Engineer: The target is a bacterial PIN domain-containing protein: MNQEERNLIMNKYILDSSALLALFNLETGSDKVEELLPLSIMSTVNIAEVVAELDKKLNISFIQSKAMISASINKIVALDFDQAIEIGRLKKETEQFGLSLGDRACISLGLITGYPIYTADKIWAKLQLNCKIVLIR

The starting binder is a nanobody, numbered sequentially rather than by an antibody scheme: QVQLVESGGGVVQPGRSLRLSCAASGFLLIFLLVGWYRQAPGKQRELVARISLTGSTINYADSVKGRFTISRDNSKNTMYLQMNSLKPEDTAVYYCAASYSLQATGDWDYWGQGTQVTVSS

Modelled complex:
Amino acid sequence: MNQEERNLIMNKYILDSSALLALFNLETGSDKVEELLPLSIMSTVNIAEVVAELDKKLNISFIQSKAMISASINKIVALDFDQAIEIGRLKKETEQFGLSLGDRACISLGLITGYPIYTADKIWAKLQLNCKIVLIR
Amino acid sequence: QVQLVESGGGVVQPGRSLRLSCAASGFLLIFLLVGWYRQAPGKQRELVARISLTGSTINYADSVKGRFTISRDNSKNTMYLQMNSLKPEDTAVYYCAASYSLQATGDWDYWGQGTQVTVSS
């Protein structure tokens, strides 16, 4: 069973900020992200990053961004205490790759849930963590 | 105040072409699921065409497939419906619609006022 078949069997998909931004920017891999949306999961931390980038780069207002994201993402997960502890634990394993607090929030969801994480950031493929990371391109 | 405004309707002979436009005001249309619907006299409103943000999912009603083309122009915040080989049964009020949901099956949040297309001899 290849990775894509395994991901489809699990039937839920974590998106990091770069994956969702690739969709809004119509970058390579955006059609894959669009296909995943009905079963998509995102951390509120990554949503904050997306809202900031939509405002800065695309001039999309906060009101419009909220409407688009809430209507498109299947499940939005607030950062909780268990995730915060995991985010802290991940710093040592991820800092050499330059991963942000927001990146670790996304990864903590993958570790806690077991769902695959979809990202446009190729550096994530070099991580040796107990979570499944899939590049959208 | 968000508004969709259709234009380009009119009266044409069978076999001719029309291009409908849908312009948005109050928000950016180019990042939305967009579609065209029509309602003929005495009938329910029906889907004519819709296109996803990436264009990877495009749906046409069977009755218009091969004759109509949905498209968008990002620079003008406008979407289009090119209608070729028009038939009398295409006579209807045509509505544009938009949704904040980027999912192909999302509900429609906004509707235009409609533009009349009449195809007659």

Analyst: All structures and binding outcomes here are computational predictions, not assay results.

Engineer: The first step makes two binder replacements, p.Thr54Tyr and p.Leu102Val. Thr54 in CDR2 hydrogen-bonds to target Glu34, while Leu102 in CDR3 rests against target Leu23, Phe24 and Ser72. What does the pair do to binding?

Analyst: It greatly weakens predicted binding, so the starting design remains the incumbent, the best so far. The variant has no reliable placement on the target, and neither replacement can be blamed alone.

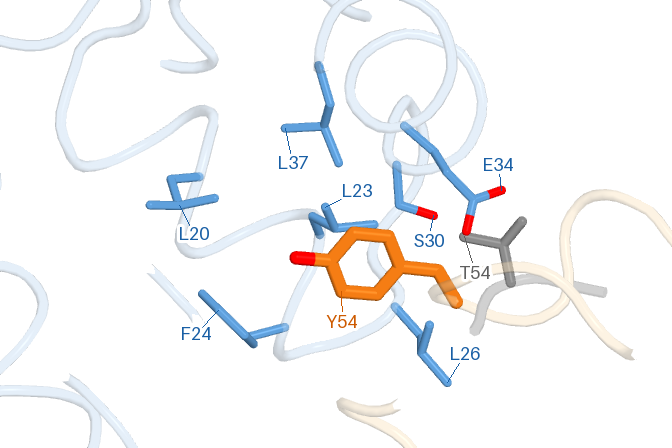
Binder p.Thr54Tyr is overlaid on the earlier pose near target Ser30 and Glu34, with the old side chain gray, the new orange and target residues blue. Each close-up shows one of several predicted models, with close polar atoms joined by dashes; the discussion ignores those that don't recur across predictions.

Engineer: Next come p.Thr54His and p.Tyr100Ile. Thr54 touches target Ser30 and Glu34, and Tyr100 in CDR3 lies against helical target residues Ala67 and Met68. Does this variant gain or lose affinity?

Analyst: Neither; predicted affinity is about the same, and the incumbent stays. Ile100 keeps the tyrosine's partners, and His54 meets target Asp31. Binder positions 52, 54 and 56 lose their hydrogen bonds to Glu34, suggesting that those bonds are dispensable or compensated here.

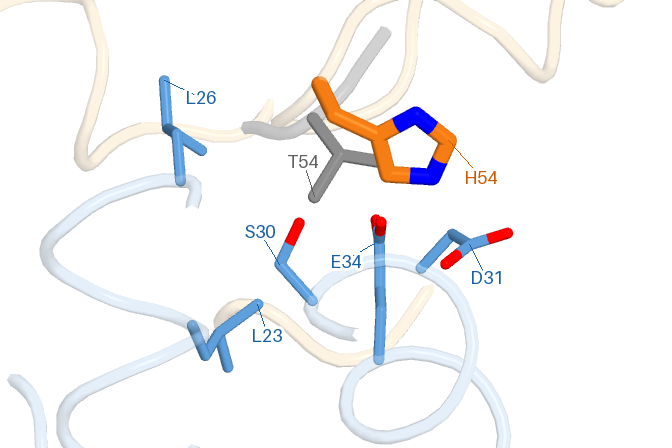
Binder p.Thr54His is shown with target Ser30, Asp31 and Glu34.

Engineer: Classify the effect of p.Tyr100Ser alone, which takes the ring away from target Ala67 and Met68.

Analyst: Predicted binding increases, making this the incumbent. Ser100 only grazes that helix, so the contacts do not explain the gain.

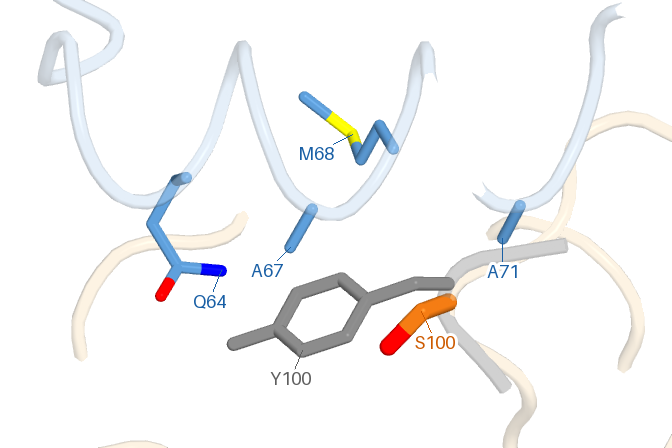
Binder p.Tyr100Ser appears beside target Ala67, Met68 and Ala71.

Engineer: Binder Phe27 in CDR1 touches target Gln64, and Leu102 still meets target Leu23, Phe24 and Ser72. How would p.Phe27Gly with p.Leu102Asp change engagement?

Analyst: Modelled engagement weakens sharply, with no dependable bound arrangement. A charge beside hydrophobic residues may be costly, and glycine may loosen CDR1, but the effects cannot be separated.

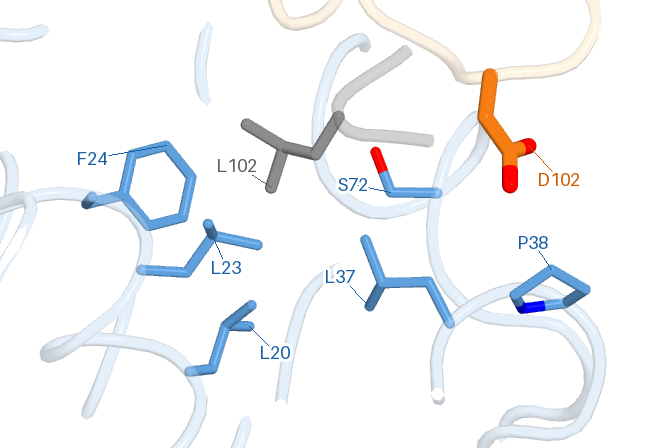
Binder p.Leu102Asp is overlaid on the earlier pose near target Leu23, Phe24 and Ser72.

Engineer: What do p.Leu53Arg and p.Leu102Phe do to binding? Leu53 in CDR2 sits against target Leu23 and Leu26, adjoining the patch under binder Leu102.

Analyst: They are predicted to weaken it greatly, and the binder's position is again uncertain. Arginine's charge or phenylalanine's bulk could suit this nonpolar surface poorly.

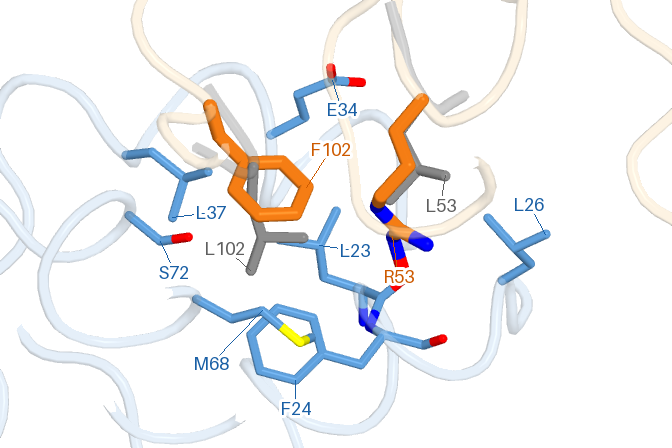
Binder p.Leu53Arg and p.Leu102Phe are shown with target Leu23, Phe24, Leu26 and Ser72.

Engineer: Take p.Leu53Tyr with p.Thr54Val. Leu53 contacts target Leu23 and Leu26, while Thr54 contacts target Ser30 and Asp31 and hydrogen-bonds to Glu34. Is affinity gained or lost?

Analyst: The variant gains predicted affinity, and both replacements join Ser100 in the incumbent. Tyr53 lies against target Phe24 and Leu26 and hydrogen-bonds to the Phe24 backbone, while Val54 touches target Leu23 and Glu34. Together they may fit this surface well enough to outweigh the hydrogen bonds that CDR2 loses to Glu34.

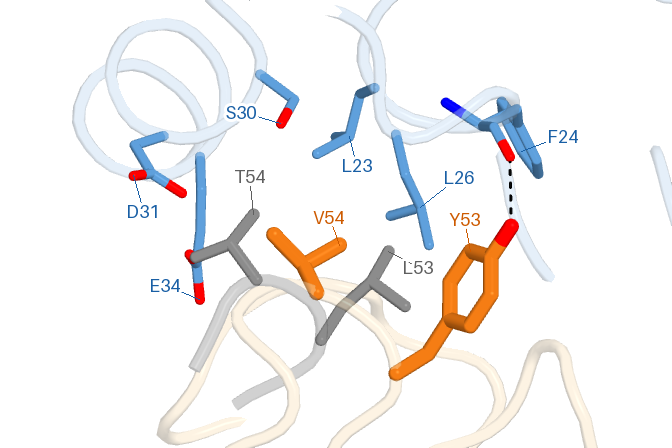
Binder p.Leu53Tyr and p.Thr54Val appear with target Leu23, Phe24, Leu26 and Glu34.

Engineer: Classify p.Leu29Thr with p.Ser100Tyr. Leu29 in CDR1 has no consistent target contact, and Ser100 now rests on target Ala67 and Met68.

Analyst: Computed binding increases, and both are carried forward. Thr29 and the restored Tyr100 each hydrogen-bond to target Gln64, and the tyrosine also covers Ala67 and Met68. The binder shifts, bringing its Leu28 against target Asn59 and its Ile30 against target Phe24 and Ile60. Since removing Tyr100 helps in an earlier step, its value probably depends on its surroundings.

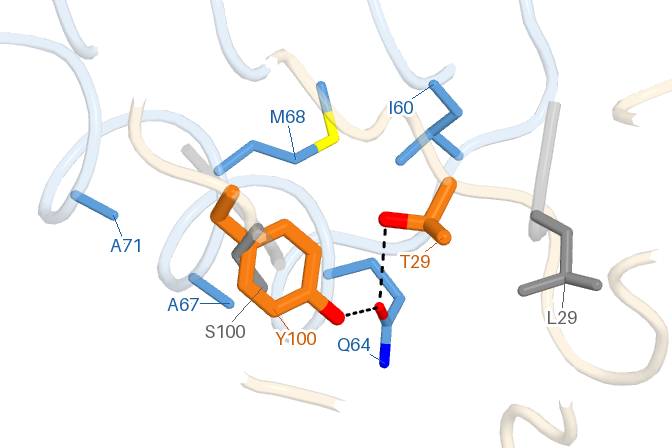
Binder p.Leu29Thr and p.Ser100Tyr are shown with target Gln64, Ala67 and Met68.

Engineer: How would p.Thr29Phe change engagement, given that threonine's hydrogen bond to target Gln64?

Analyst: It weakens predicted engagement severely. Phe29 still touches Gln64 but cannot make that bond. Binder Tyr100 also loses its bond to Gln64, and binder Phe27 its contact there. A small polar side chain seems to suit this cluster better than a bulky ring.

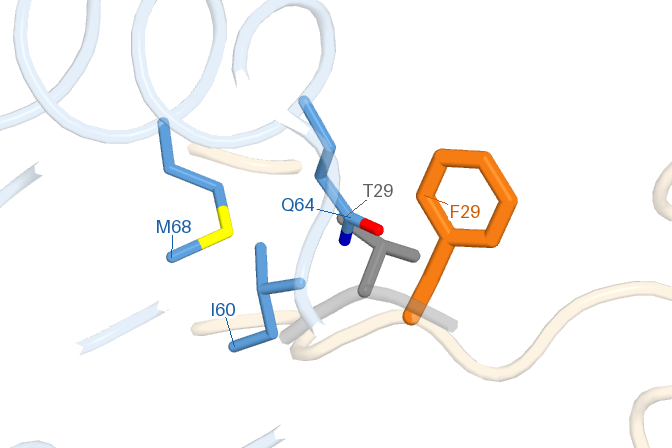
Binder p.Thr29Phe appears beside target Ile60, Gln64 and Met68.

Engineer: Binder Leu28 touches target Asn59, and Tyr100 meets target Gln64, Ala67 and Met68. What do p.Leu28Thr and p.Tyr100Ile do to binding?

Analyst: Nothing notable; predicted binding holds steady, and the incumbent stays. Thr28 contacts target Ile60, while Ile100 lies across target Ala67, Met68 and Ala71. Nonpolar contact along that helix may make up for the missing bond to Gln64.

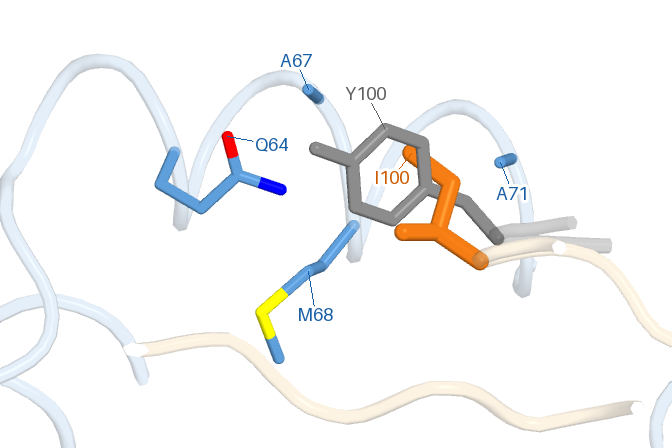
Binder p.Tyr100Ile is shown with target Gln64, Ala67, Met68 and Ala71.

Engineer: Tell me whether p.Thr29Arg with p.Tyr53Lys gains or loses affinity. Thr29 bonds to target Gln64, and Tyr53 covers target Leu23, Phe24 and Leu26.

Analyst: It loses a great deal of predicted affinity. Arg29 leaves Gln64 and hardly reaches the target, and neighboring CDR1 contacts disappear. Lys53 keeps the hydrophobic partners and hydrogen-bonds to the backbones of target Leu23 and Phe24. The cost could come from disturbing CDR1, placing charge on a nonpolar patch, or both.

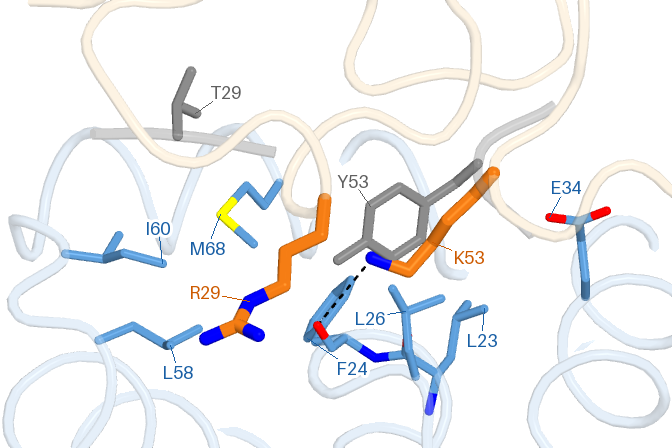
Binder p.Thr29Arg and p.Tyr53Lys appear with target Leu23, Phe24, Leu26 and Leu58.

Engineer: In the incumbent, Ser56 in CDR2 again hydrogen-bonds to target Glu34. Is binding increased, decreased or unchanged by p.Ser56Lys?

Analyst: Essentially unchanged in the prediction, so serine stays. Lys56 forms a salt bridge with target Asp31, perhaps trading one polar interaction for another of similar worth.

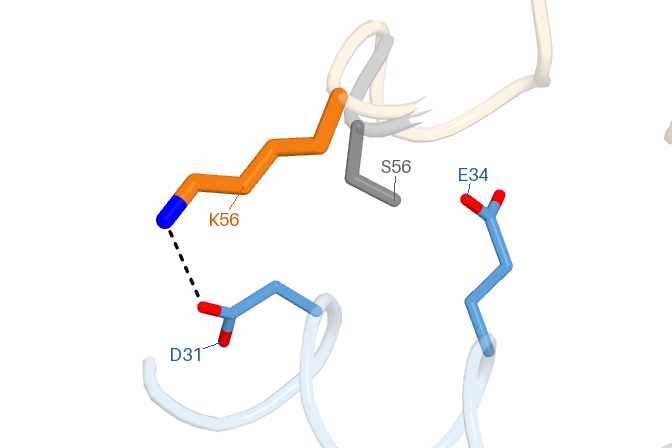
Binder p.Ser56Lys is shown beside target Asp31 and Glu34.

Engineer: Binder Phe27 touches target Gln64, and Leu102 now sits against target Glu34 and Leu37. How would p.Phe27Asp with p.Leu102Trp change engagement?

Analyst: Modelled engagement becomes far weaker. Trp102 reaches target Leu37, Pro38 and Ser72, bonding to the Ser72 backbone. However, Asp27 only brushes Gln64, and binder Thr29 loses its hold there. The tryptophan's new contacts apparently cannot offset the disruption, to which either replacement may contribute.

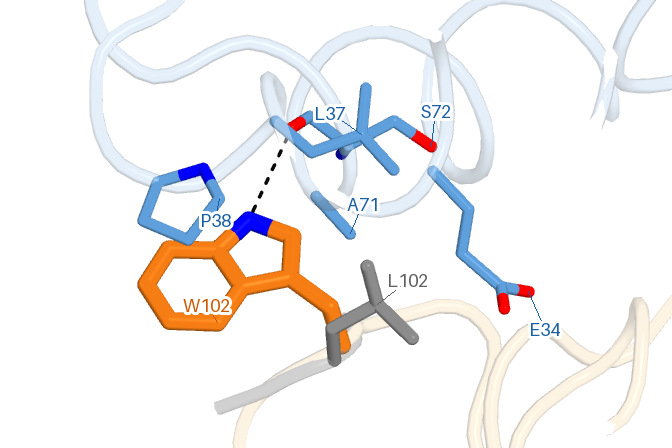
Binder p.Leu102Trp appears with target Leu37, Pro38 and Ser72.

Engineer: What do p.Ser52His and p.Val54Arg do to binding? Both original CDR2 residues hydrogen-bond to target Glu34, Val54 through its backbone, and the valine also touches target Ser30 and Asp31.

Analyst: They sharply weaken predicted binding. The binder shifts, with His52 bonding to the backbones of target Leu23 and Phe24, and Arg54 to target Asn25. Binder Thr29 loses its bond to target Gln64, so the larger side chains may pull the whole interface out of alignment.

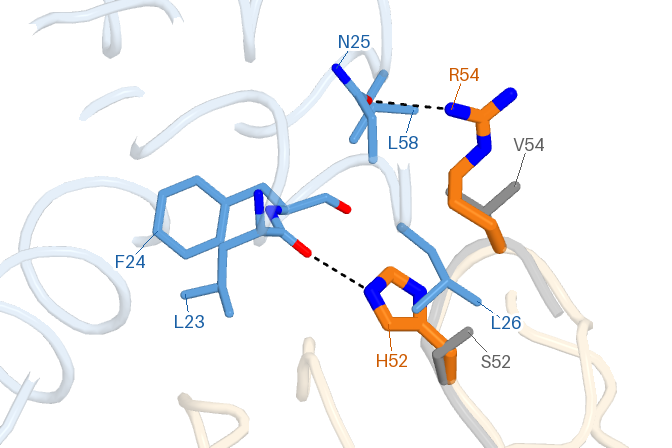
Binder p.Ser52His and p.Val54Arg are shown near target Leu23, Phe24 and Asn25, with the old binder overlaid on the new pose.

Engineer: Ser101 in CDR3 nestles against target Ala71 and hydrogen-bonds to its backbone. Does p.Ser101Trp gain or lose affinity?

Analyst: It suffers a large loss of predicted affinity. Trp101 lacks the bond and scarcely meets Ala71, and binder framework residue Asn74 parts from target Leu26. This close approach to the helix probably favors a small hydroxyl-bearing side chain.

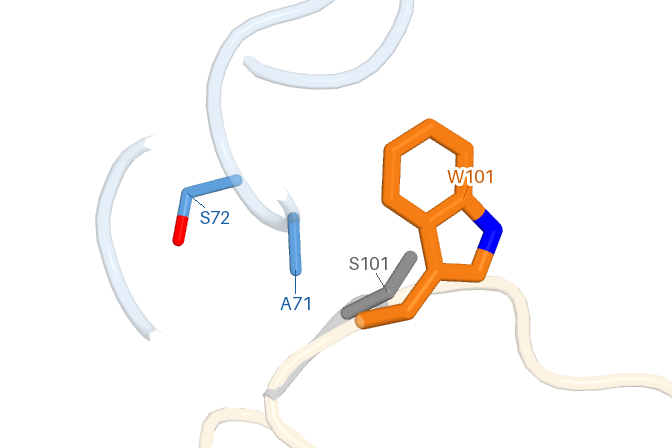
Binder p.Ser101Trp appears beside target Ala71 and Ser72.

Engineer: Classify p.Tyr100Phe. The tyrosine bonds to target Gln64 and rests on Ala67 and Met68.

Analyst: Computed binding is about unchanged, and the incumbent keeps tyrosine. Phe100 retains the nonpolar contacts without the hydrogen bond, suggesting that the hydroxyl adds little.

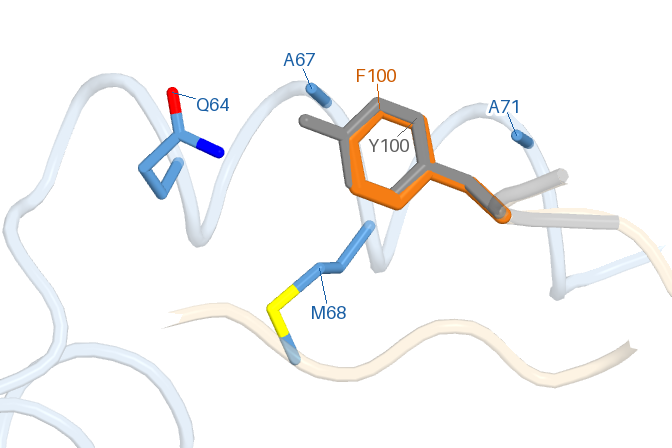
Binder p.Tyr100Phe is shown with target Gln64, Ala67 and Met68.

Engineer: Which design is best overall?

Analyst: The incumbent carrying p.Leu29Thr, p.Leu53Tyr and p.Thr54Val, with position 100 back at tyrosine. It is predicted to bind far better than the start, and its interface is modelled with confidence. Its sequence is: QVQLVESGGGVVQPGRSLRLSCAASGFLTIFLLVGWYRQAPGKQRELVARISYVGSTINYADSVKGRFTISRDNSKNTMYLQMNSLKPEDTAVYYCAASYSLQATGDWDYWGQGTQVTVSS

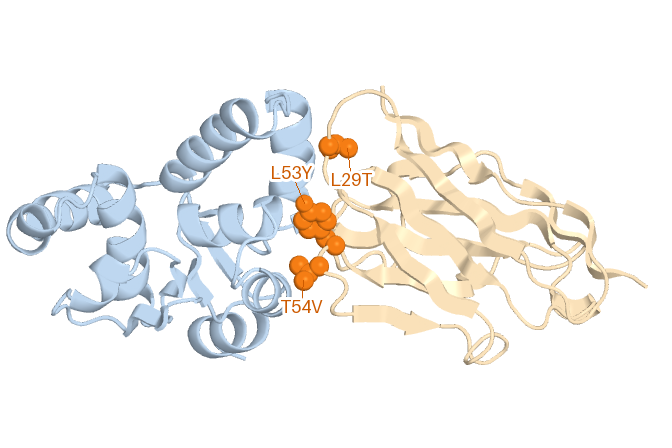
The final complex shows the target in pale blue and the binder in pale orange, with side chains that differ from the start as orange spheres.

Engineer: What does this target want from a binder?

Analyst: The predictions favor contact from all three binder loops. In CDR1, they favor small, polar Thr29 at target Gln64, flanked by hydrophobic Phe27 and Ile30. In CDR2, they favor Tyr53 and Val54 as a pair, with the ring on target Leu23, Phe24 and Leu26 and both backbones bonding to target Glu34. In CDR3, they favor small Ser101 at the backbone of target Ala71, and probably Leu102, although every unfavorable replacement there comes with a second change.

Binder position 100 is more forgiving, accepting serine, isoleucine, phenylalanine or tyrosine in the settings tried, and position 56 takes serine or lysine. The predictions argue against bulky rings at binder positions 29 and 101. Less certainly, because the evidence comes from paired replacements, they also argue against charge at 27, 29, 53, 54 and 102, even where it brings new hydrogen bonds.